Designing a nanobody against a bacterial MaoC-like domain-containing protein

The target is a bacterial MaoC-like domain-containing protein: MNTFTYDEITVGQKITFQAGITPEHMEMFRAITGDQNPLHTDPAFARGKGQPGRVVYGMLTAAFLSTVAGVYLPGERSLIHEVNVKFVKPLLLYNSGDLSITAEVTEKHDLFRQLTLKVSVVDAKGIKVLRAVMKVGVSE

The starting nanobody, numbered sequentially rather than by an antibody scheme: QLQLVESGGGLVQAGGSMRLSCAASGSVIGILTGWHRQAPGKQRELVAAIINGVTASDDSVKGRFTISRDNTKNTVYLQMNSLKVEDTAVYYCARLERIMSSEYYWGQGTQVTVSS

Here is the predicted structure of the unmutated complex.
């Protein structure tokens, strides 16, 4: 858990971390959210929709944005103000075992003590599946 | 080194019940643990998962299988009721090294055979 203060953070500062999504994570997300869409649970249904297998919940992939802010940049002092997510490509469950999440500070807004972060999630094949822009406050 | 030991498998008649146990050499508190199964000629698939009393299960077993834990014994259970022939498989206990990881620790597996 990082504890960066606002003044310690510079534009261009970057973090990267690795993560994975497993069938267990998929089932827990389904249980928490109630999202029963068979695209995420039924390989045959997914193939009928033109996907080679089960598709990871886009919002589960996006949940790593919480980790970006809350653990890495700035970490403990974070409060997320705004998240804008684009789902660039469906993430297949069989490609989700080795995700790379990168965040970069693109702006600092001193009046509000707020960061703008550009975030990407890249799958096991090196393909970008999600990009986001976050506005994150940094408390004292 | 973490070790997982499954037990409780065997032969059971359709409609019967069976409880599988997965004993861990370390704490199960805060650990995402899953029971998977692999039927002959099929890929291994998740059956049920548990973390800190929160449980989830595959639709094919919902209402019939219950995953639970005993923190004092570092053991996770799979209670299987109303067993069907299609539940015949090798059942594996697995736990993730960390909640955000895809690195499993696997048990050796235990055979469940459901006869009609």
């Amino acid at each position: 858990m990082n504890t960066f203060t606002y003044d310690e953070i510079t534009v261009g500062q970057k973090i990267t971390f690795q993560a994975g999504i497993t069938p267990e994570h998929m089932e827990m997300f389904r249980a928490i959210t109630g999202d029963q869409n068979p695209l995420h649970t039924d390989p045959a249904f997914a193939r009928g929709k033109g996907q080679p297998g089960r598709v990871v919940y886009g919002m589960l992939t996006a949940a790593f944005l919480s980790t970006v802010a809350g653990v890495y940049l700035p970490g403990e002092r974070s409060l997320i103000h705004e998240v804008n997510v684009k789902f660039v490509k469906p993430l297949l469950l069989y490609n989700s075992g080795d995700l790379s999440i990168t965040a970069e500070v693109t702006e600092k807004h001193d009046l509000f003590r707020q960061l703008t972060l550009k975030v990407s999630v890249v799958d096991a094949k090196g393909i970008k599946v999600l990009r986001a822009v976050m506005k994150v406050g940094v408390s004292e | 080194q973490l070790q997982l030991v499954e037990s409780g498998g065997g032969l059971v008649q359709a409609g019967g019940s069976m409880r599988l146990s997965c004993a861990a050499s370390g704490s199960v508190i805060g650990i995402l643990t899953g029971w998977h199964r692999q039927a002959p000629g099929k890929q291994r698939e998740l059956v049920a998962a548990i973390i800190n009393g929160v449980t989830a299960s595959d639709d094919s077993v919902k209402g019939r299988f219950t995953i639970s834990r005993d923190n004092t014994k570092n053991t996770v259970y799979l209670q299987m009721n109303s067993l069907k022939v299609e539940d015949t498989a090798v059942y594996y206990c697995a736990r993730l090294e960390r909640i955000m990881s895809s690195e499993y620790y696997w048990g050796q597996g235990t055979q469940v055979t459901v006869s009609s």

All structures and binding effects described here are computed, and only experiments could confirm them.

What does G34Y do in the binder's CDR1, where the glycine only grazes target E24? It is predicted to be strongly deleterious, and no reliable binding pose emerges. There is probably too little room for a ring. The starting nanobody remains the template, the design on which edits are made.

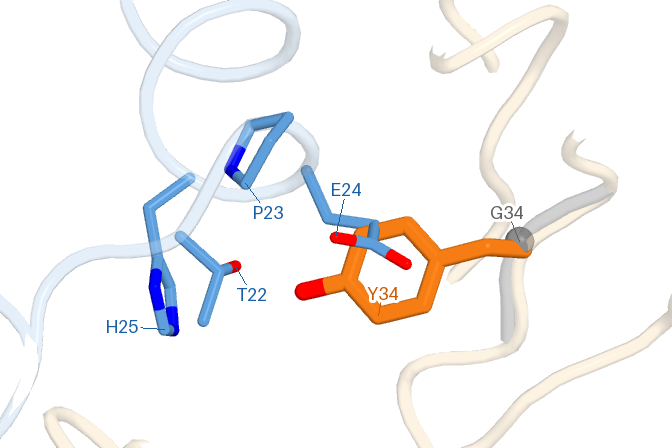
G34Y overlaid on the template's pose, with the old residue in gray, the new one in orange and target T22, P23, E24 and H25 in blue. These views use one predicted model apiece and draw its polar contacts as dashes; the text follows the consensus of the predictions, so the two can differ.

Binder L32 lies against target E24, H25 and M28, I50 brushes target M28, and S102 and Y104 hydrogen-bond to target G97 and E24, respectively. How do L32I, I50S, S102D and Y104N fare together? The set is predicted to be strongly deleterious. The binder's placement becomes uncertain, and no single edit can be blamed.

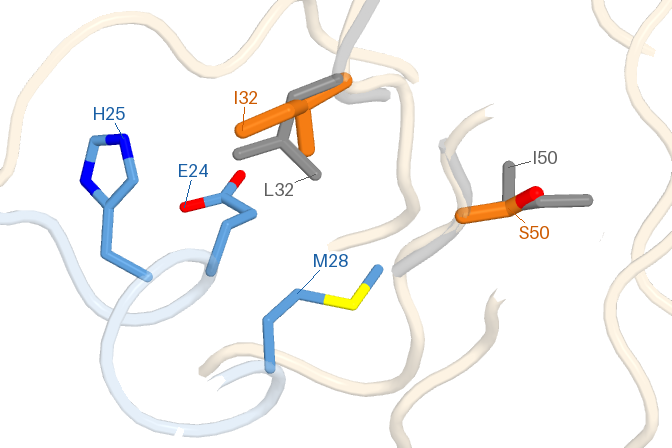
L32I and I50S overlaid on the template's pose near target E24, H25 and M28.

What about S102N alone, replacing a CDR3 serine that rests on target G20 and G97 and hydrogen-bonds to the G97 backbone? This is predicted to be strongly deleterious, with no dependable pose. Asparagine may be too large to sit so close to the target's main chain.

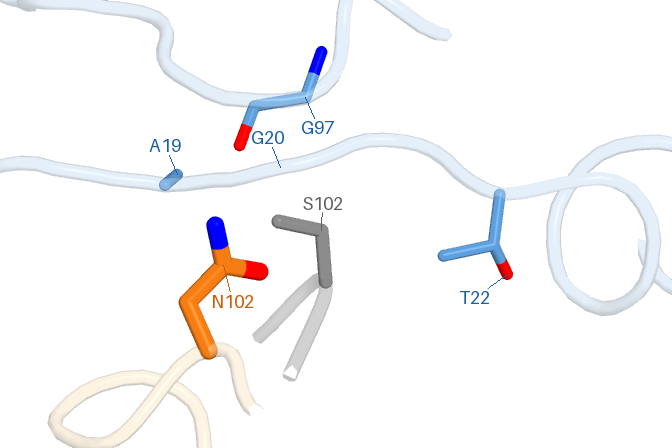
S102N overlaid on the template's pose near target G20 and G97.

Binder I51 and V54 contact target M28, while M100 touches target F64 and T67 and forms a backbone-to-backbone hydrogen bond with target G20. What follows from I51Y, V54L and M100T? The design is predicted to be beneficial and becomes the template. Y51 still meets M28, L54 also reaches target I32, and T100 keeps G20 and F64 but loses T67. Leucine's longer hydrophobic reach may help, although its effect is not isolated.

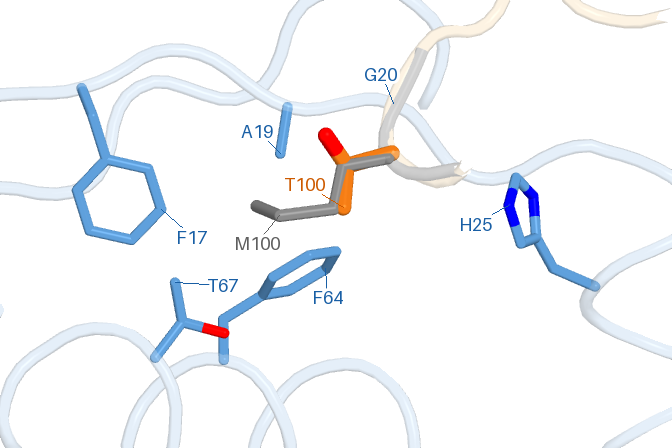
M100T with target G20, F64 and T67.

Binder I99 hydrogen-bonds through its backbone to target H25. What is the effect of I99S? It is predicted to be strongly deleterious, leaving no trustworthy pose. The contacts do not explain this, since serine has the same backbone. Perhaps the hydrophobic side chain supports the shape of CDR3.

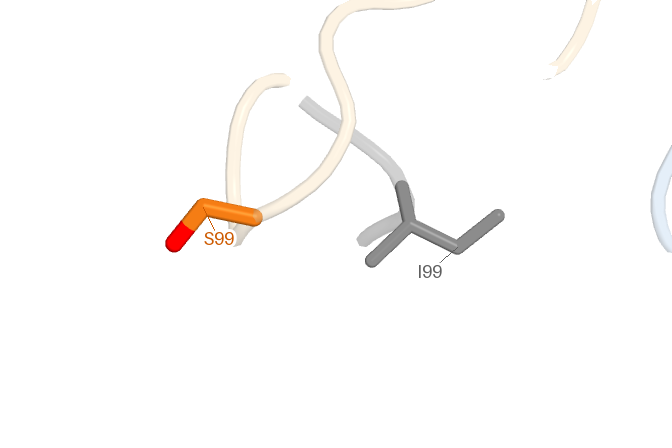
I99S overlaid on the template's pose, with no target residue near enough to draw.

How does I99L fare at that same backbone contact with target H25? Leucine is predicted to be neutral, so the template keeps isoleucine. The hydrogen bond persists. Alongside the serine result, this suggests that hydrophobic bulk matters more here than exact branching.

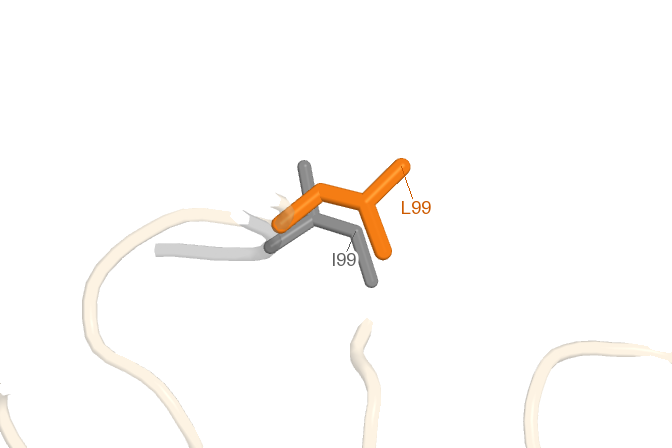
I99L, with no target residue near enough to draw.

What happens with S102A, at the serine that touches target G20 and hydrogen-bonds to target G97? The edit is predicted to be beneficial and joins the template. Alanine nestles against both glycines without the hydrogen bond, and a backbone hydrogen bond between binder S57 and target R30 also disappears. The serine's bond may not have repaid the cost of stripping water from its hydroxyl.

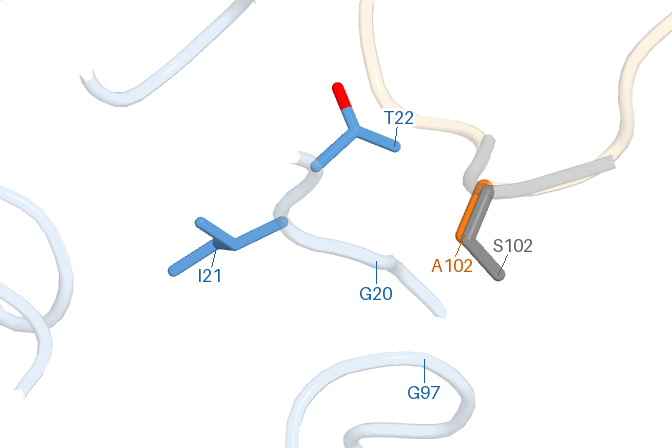
S102A with target G20, I21, T22 and G97.

Binder L96, in CDR3, leans on target T22. What does L96H bring? It is predicted to be beneficial and is carried forward. Histidine keeps the T22 contact, adds a hydrogen bond to it and reaches target E24. A compact polar ring probably suits these polar neighbors better than leucine does.

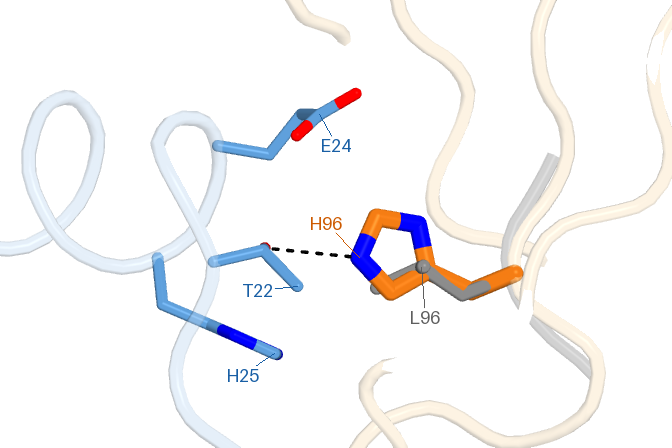
L96H with target T22, E24 and H25.

Binder Y51 now only skims target M28. Binder H96, I99 and T100 hydrogen-bond to target T22, H25 and G20, respectively. What comes of Y51L, H96Y, I99P and T100F? Together they are predicted to be strongly deleterious, with no reliable pose. Proline restricts the backbone and removes its NH, and the larger rings may crowd the interface, but these possibilities cannot be separated.

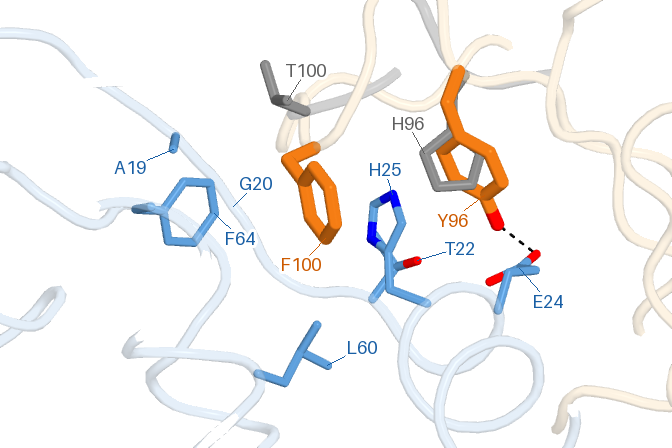
T100F and H96Y with target G20, T22, E24 and F64.

What does Y104R do to a binder tyrosine that contacts target T22 and E24 and hydrogen-bonds to the latter? The exchange is predicted to be neutral, and the template keeps tyrosine. Arginine retains T22 and forms a salt bridge with E24, which plausibly offsets the loss of the ring's packing and hydrogen bond.

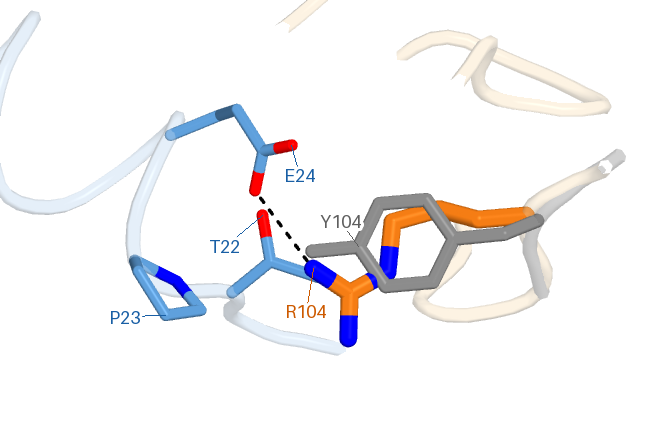
Y104R with target T22, P23 and E24.

Binder L54 covers target M28 and I32, A102 sits on target G20 and G97, and Y104 engages target T22 and E24. How do L54I, A102Y and Y104I compare with the template? They are predicted to be strongly deleterious. I54 scarcely reaches M28, Y102 lies on target Q18 and A19 instead of the glycines, and I104 keeps only T22. Any of these changes could contribute.

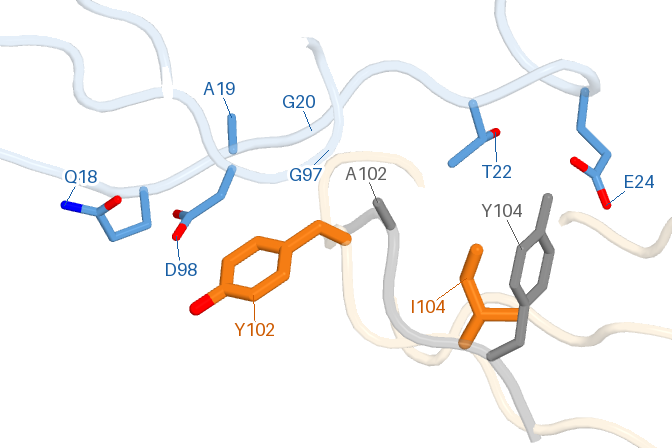
A102Y and Y104I with target Q18, A19, T22 and E24.

What if A102S returns serine to the spot where alanine touches target G20 and G97? The reversal is predicted to be deleterious, so alanine stays. The hydrogen bond to the G97 backbone reappears, supporting the inference that a small nonpolar side chain is worth more here than that bond.

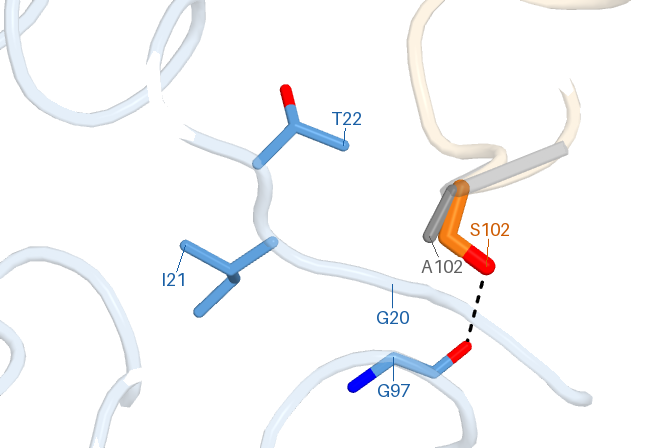
A102S with target G20, I21, T22 and G97.

Binder I50 and R98 lightly touch target M28 and Q18, while binder I99 and Y104 hydrogen-bond to target H25 and E24. What is the result of I50T, R98F, I99V and Y104W? This design is predicted to be strongly deleterious. It cannot be placed on the target with confidence, so there are no new contacts to explain the loss.

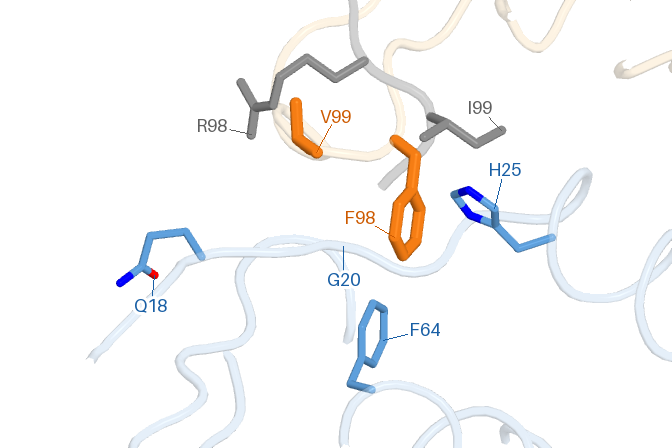
R98F and I99V overlaid on the template's pose near target Q18, G20, H25 and F64.

Binder L32 rests on target E24, H25 and M28, and T100 meets target G20 and F64. Binder T55 grazes target M28 and A31, as S57 does target E27 and R30. How do L32Y, T55I, S57P and T100G fare? The combination is predicted to be strongly deleterious and gives no credible pose. Tyrosine may crowd the target helix, or proline and glycine may alter the binder's loops.

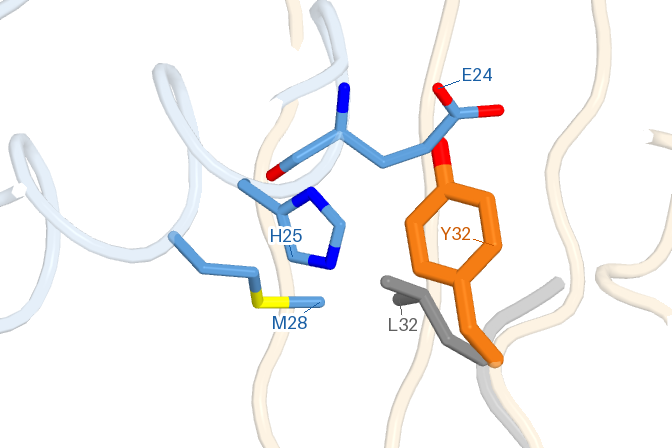
L32Y overlaid on the template's pose near target E24, H25 and M28.

Binder S57 brushes target E27 and R30, T100 meets target G20 and F64, E103 has no consistent partner, and Y104 engages target T22 and E24. What do S57Y, T100I, E103K and Y104R do? They are predicted to be beneficial, and all enter the template. I100 keeps the threonine's contacts and adds target F17 and A19, while R104 forms a salt bridge with E24. Y57 stays marginal, and K103 finds no lasting contact. Since Y104R alone is predicted to be neutral, the wider hydrophobic contact of I100 is a plausible cause, though it is not isolated.

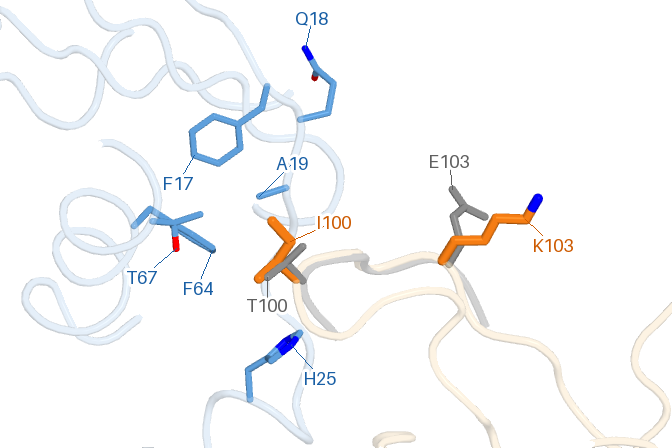
T100I and E103K with target F17, A19 and F64.

What does G34D do at the binder glycine that just reaches target E24? Aspartate is predicted to be strongly deleterious, with no dependable pose. Repulsion from E24 may contribute, but lack of space would account for both this result and that of tyrosine.

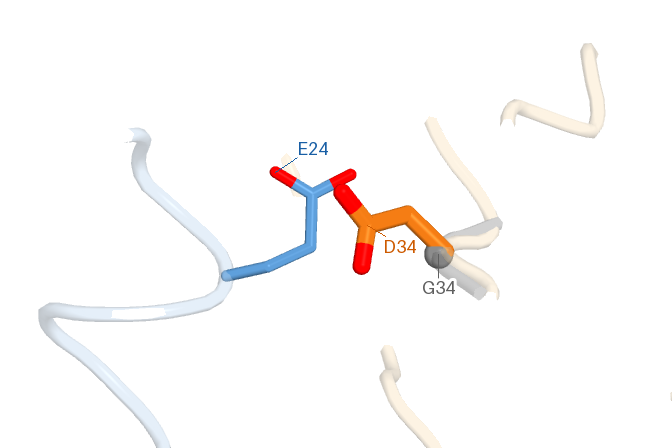
G34D overlaid on the template's pose near target E24.

Binder H96 and I99 hydrogen-bond to target T22 and H25, I100 contacts target F17, A19, G20 and F64, and A102 touches target G20 and G97. What follows from H96Y, I99P, I100F and A102S? The set is predicted to be strongly deleterious, and its pose is uncertain. A102S is unfavorable alone in an earlier template, and the proline or larger rings probably add to the loss.

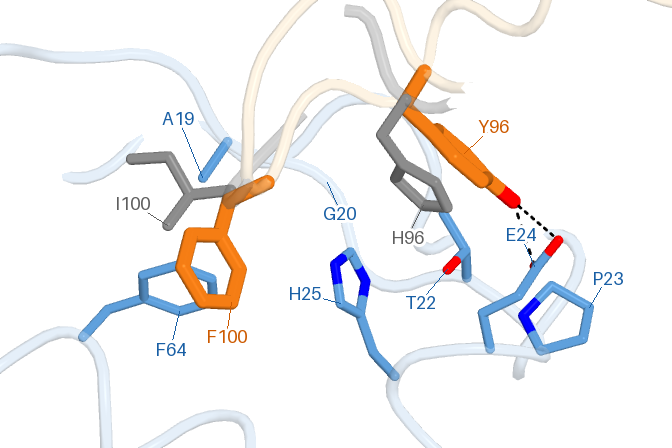
I100F and H96Y with target A19, T22, E24 and F64.

Binder T33 makes no regular target contact, Y51 skims target M28, and H96 and I99 hydrogen-bond to target T22 and H25. How do T33M, Y51L, H96Y and I99P turn out? They are predicted to be strongly deleterious, with no reliable pose. Every design containing H96Y and I99P fares badly, which casts suspicion on the pair, but neither edit is tested alone.

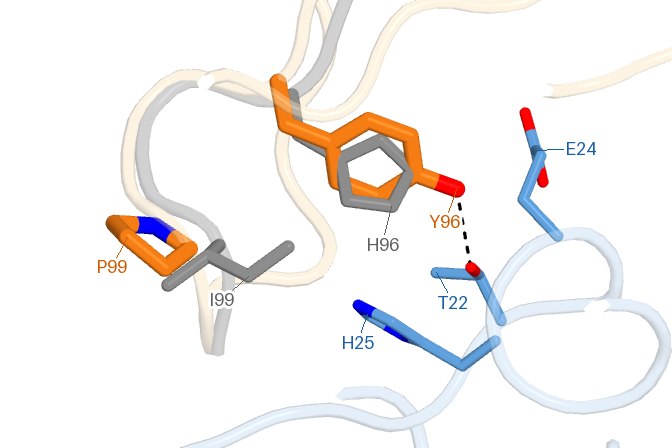
H96Y and I99P with target T22, E24 and H25.

The best design carries I51Y, V54L, S57Y, L96H, M100I, S102A, E103K and Y104R relative to the start. Together these edits are predicted to be strongly beneficial, and the interface is modelled with confidence.

Its sequence is: QLQLVESGGGLVQAGGSMRLSCAASGSVIGILTGWHRQAPGKQRELVAAIYNGLTAYDDSVKGRFTISRDNTKNTVYLQMNSLKVEDTAVYYCARHERIISAKRYWGQGTQVTVSS

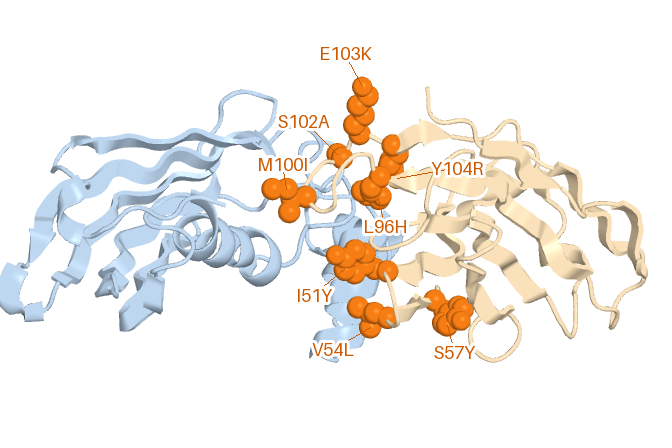
The whole final complex, with the target in pale blue, the binder in pale orange and side chains that differ from the start as orange spheres.

The predictions favor a binder that surrounds target T22 and E24 with polar partners. Binder H96 hydrogen-bonds to T22, framework H36 hydrogen-bonds to E24, and position 104 serves E24 about equally well with tyrosine or arginine. Along the target helix from P23 to I32, the modelled packing comes from nonpolar binder residues L32, L46, A49, L54 and A56. Binder D59 forms a salt bridge with target R30, while binder D58 and K62 sit near like charges on target E27 and R30 and remain untested.

In CDR3, the predictions favor isoleucine or leucine at 99, alanine at 102 and, less certainly, isoleucine at 100 against target F17, A19 and F64, with the backbone hydrogen bonds to target H25 and G20 intact. They favor keeping glycine at binder position 34 and avoiding serine at 99 and larger or polar side chains at 102. They also disfavor designs that combine tyrosine at 96 with proline at 99.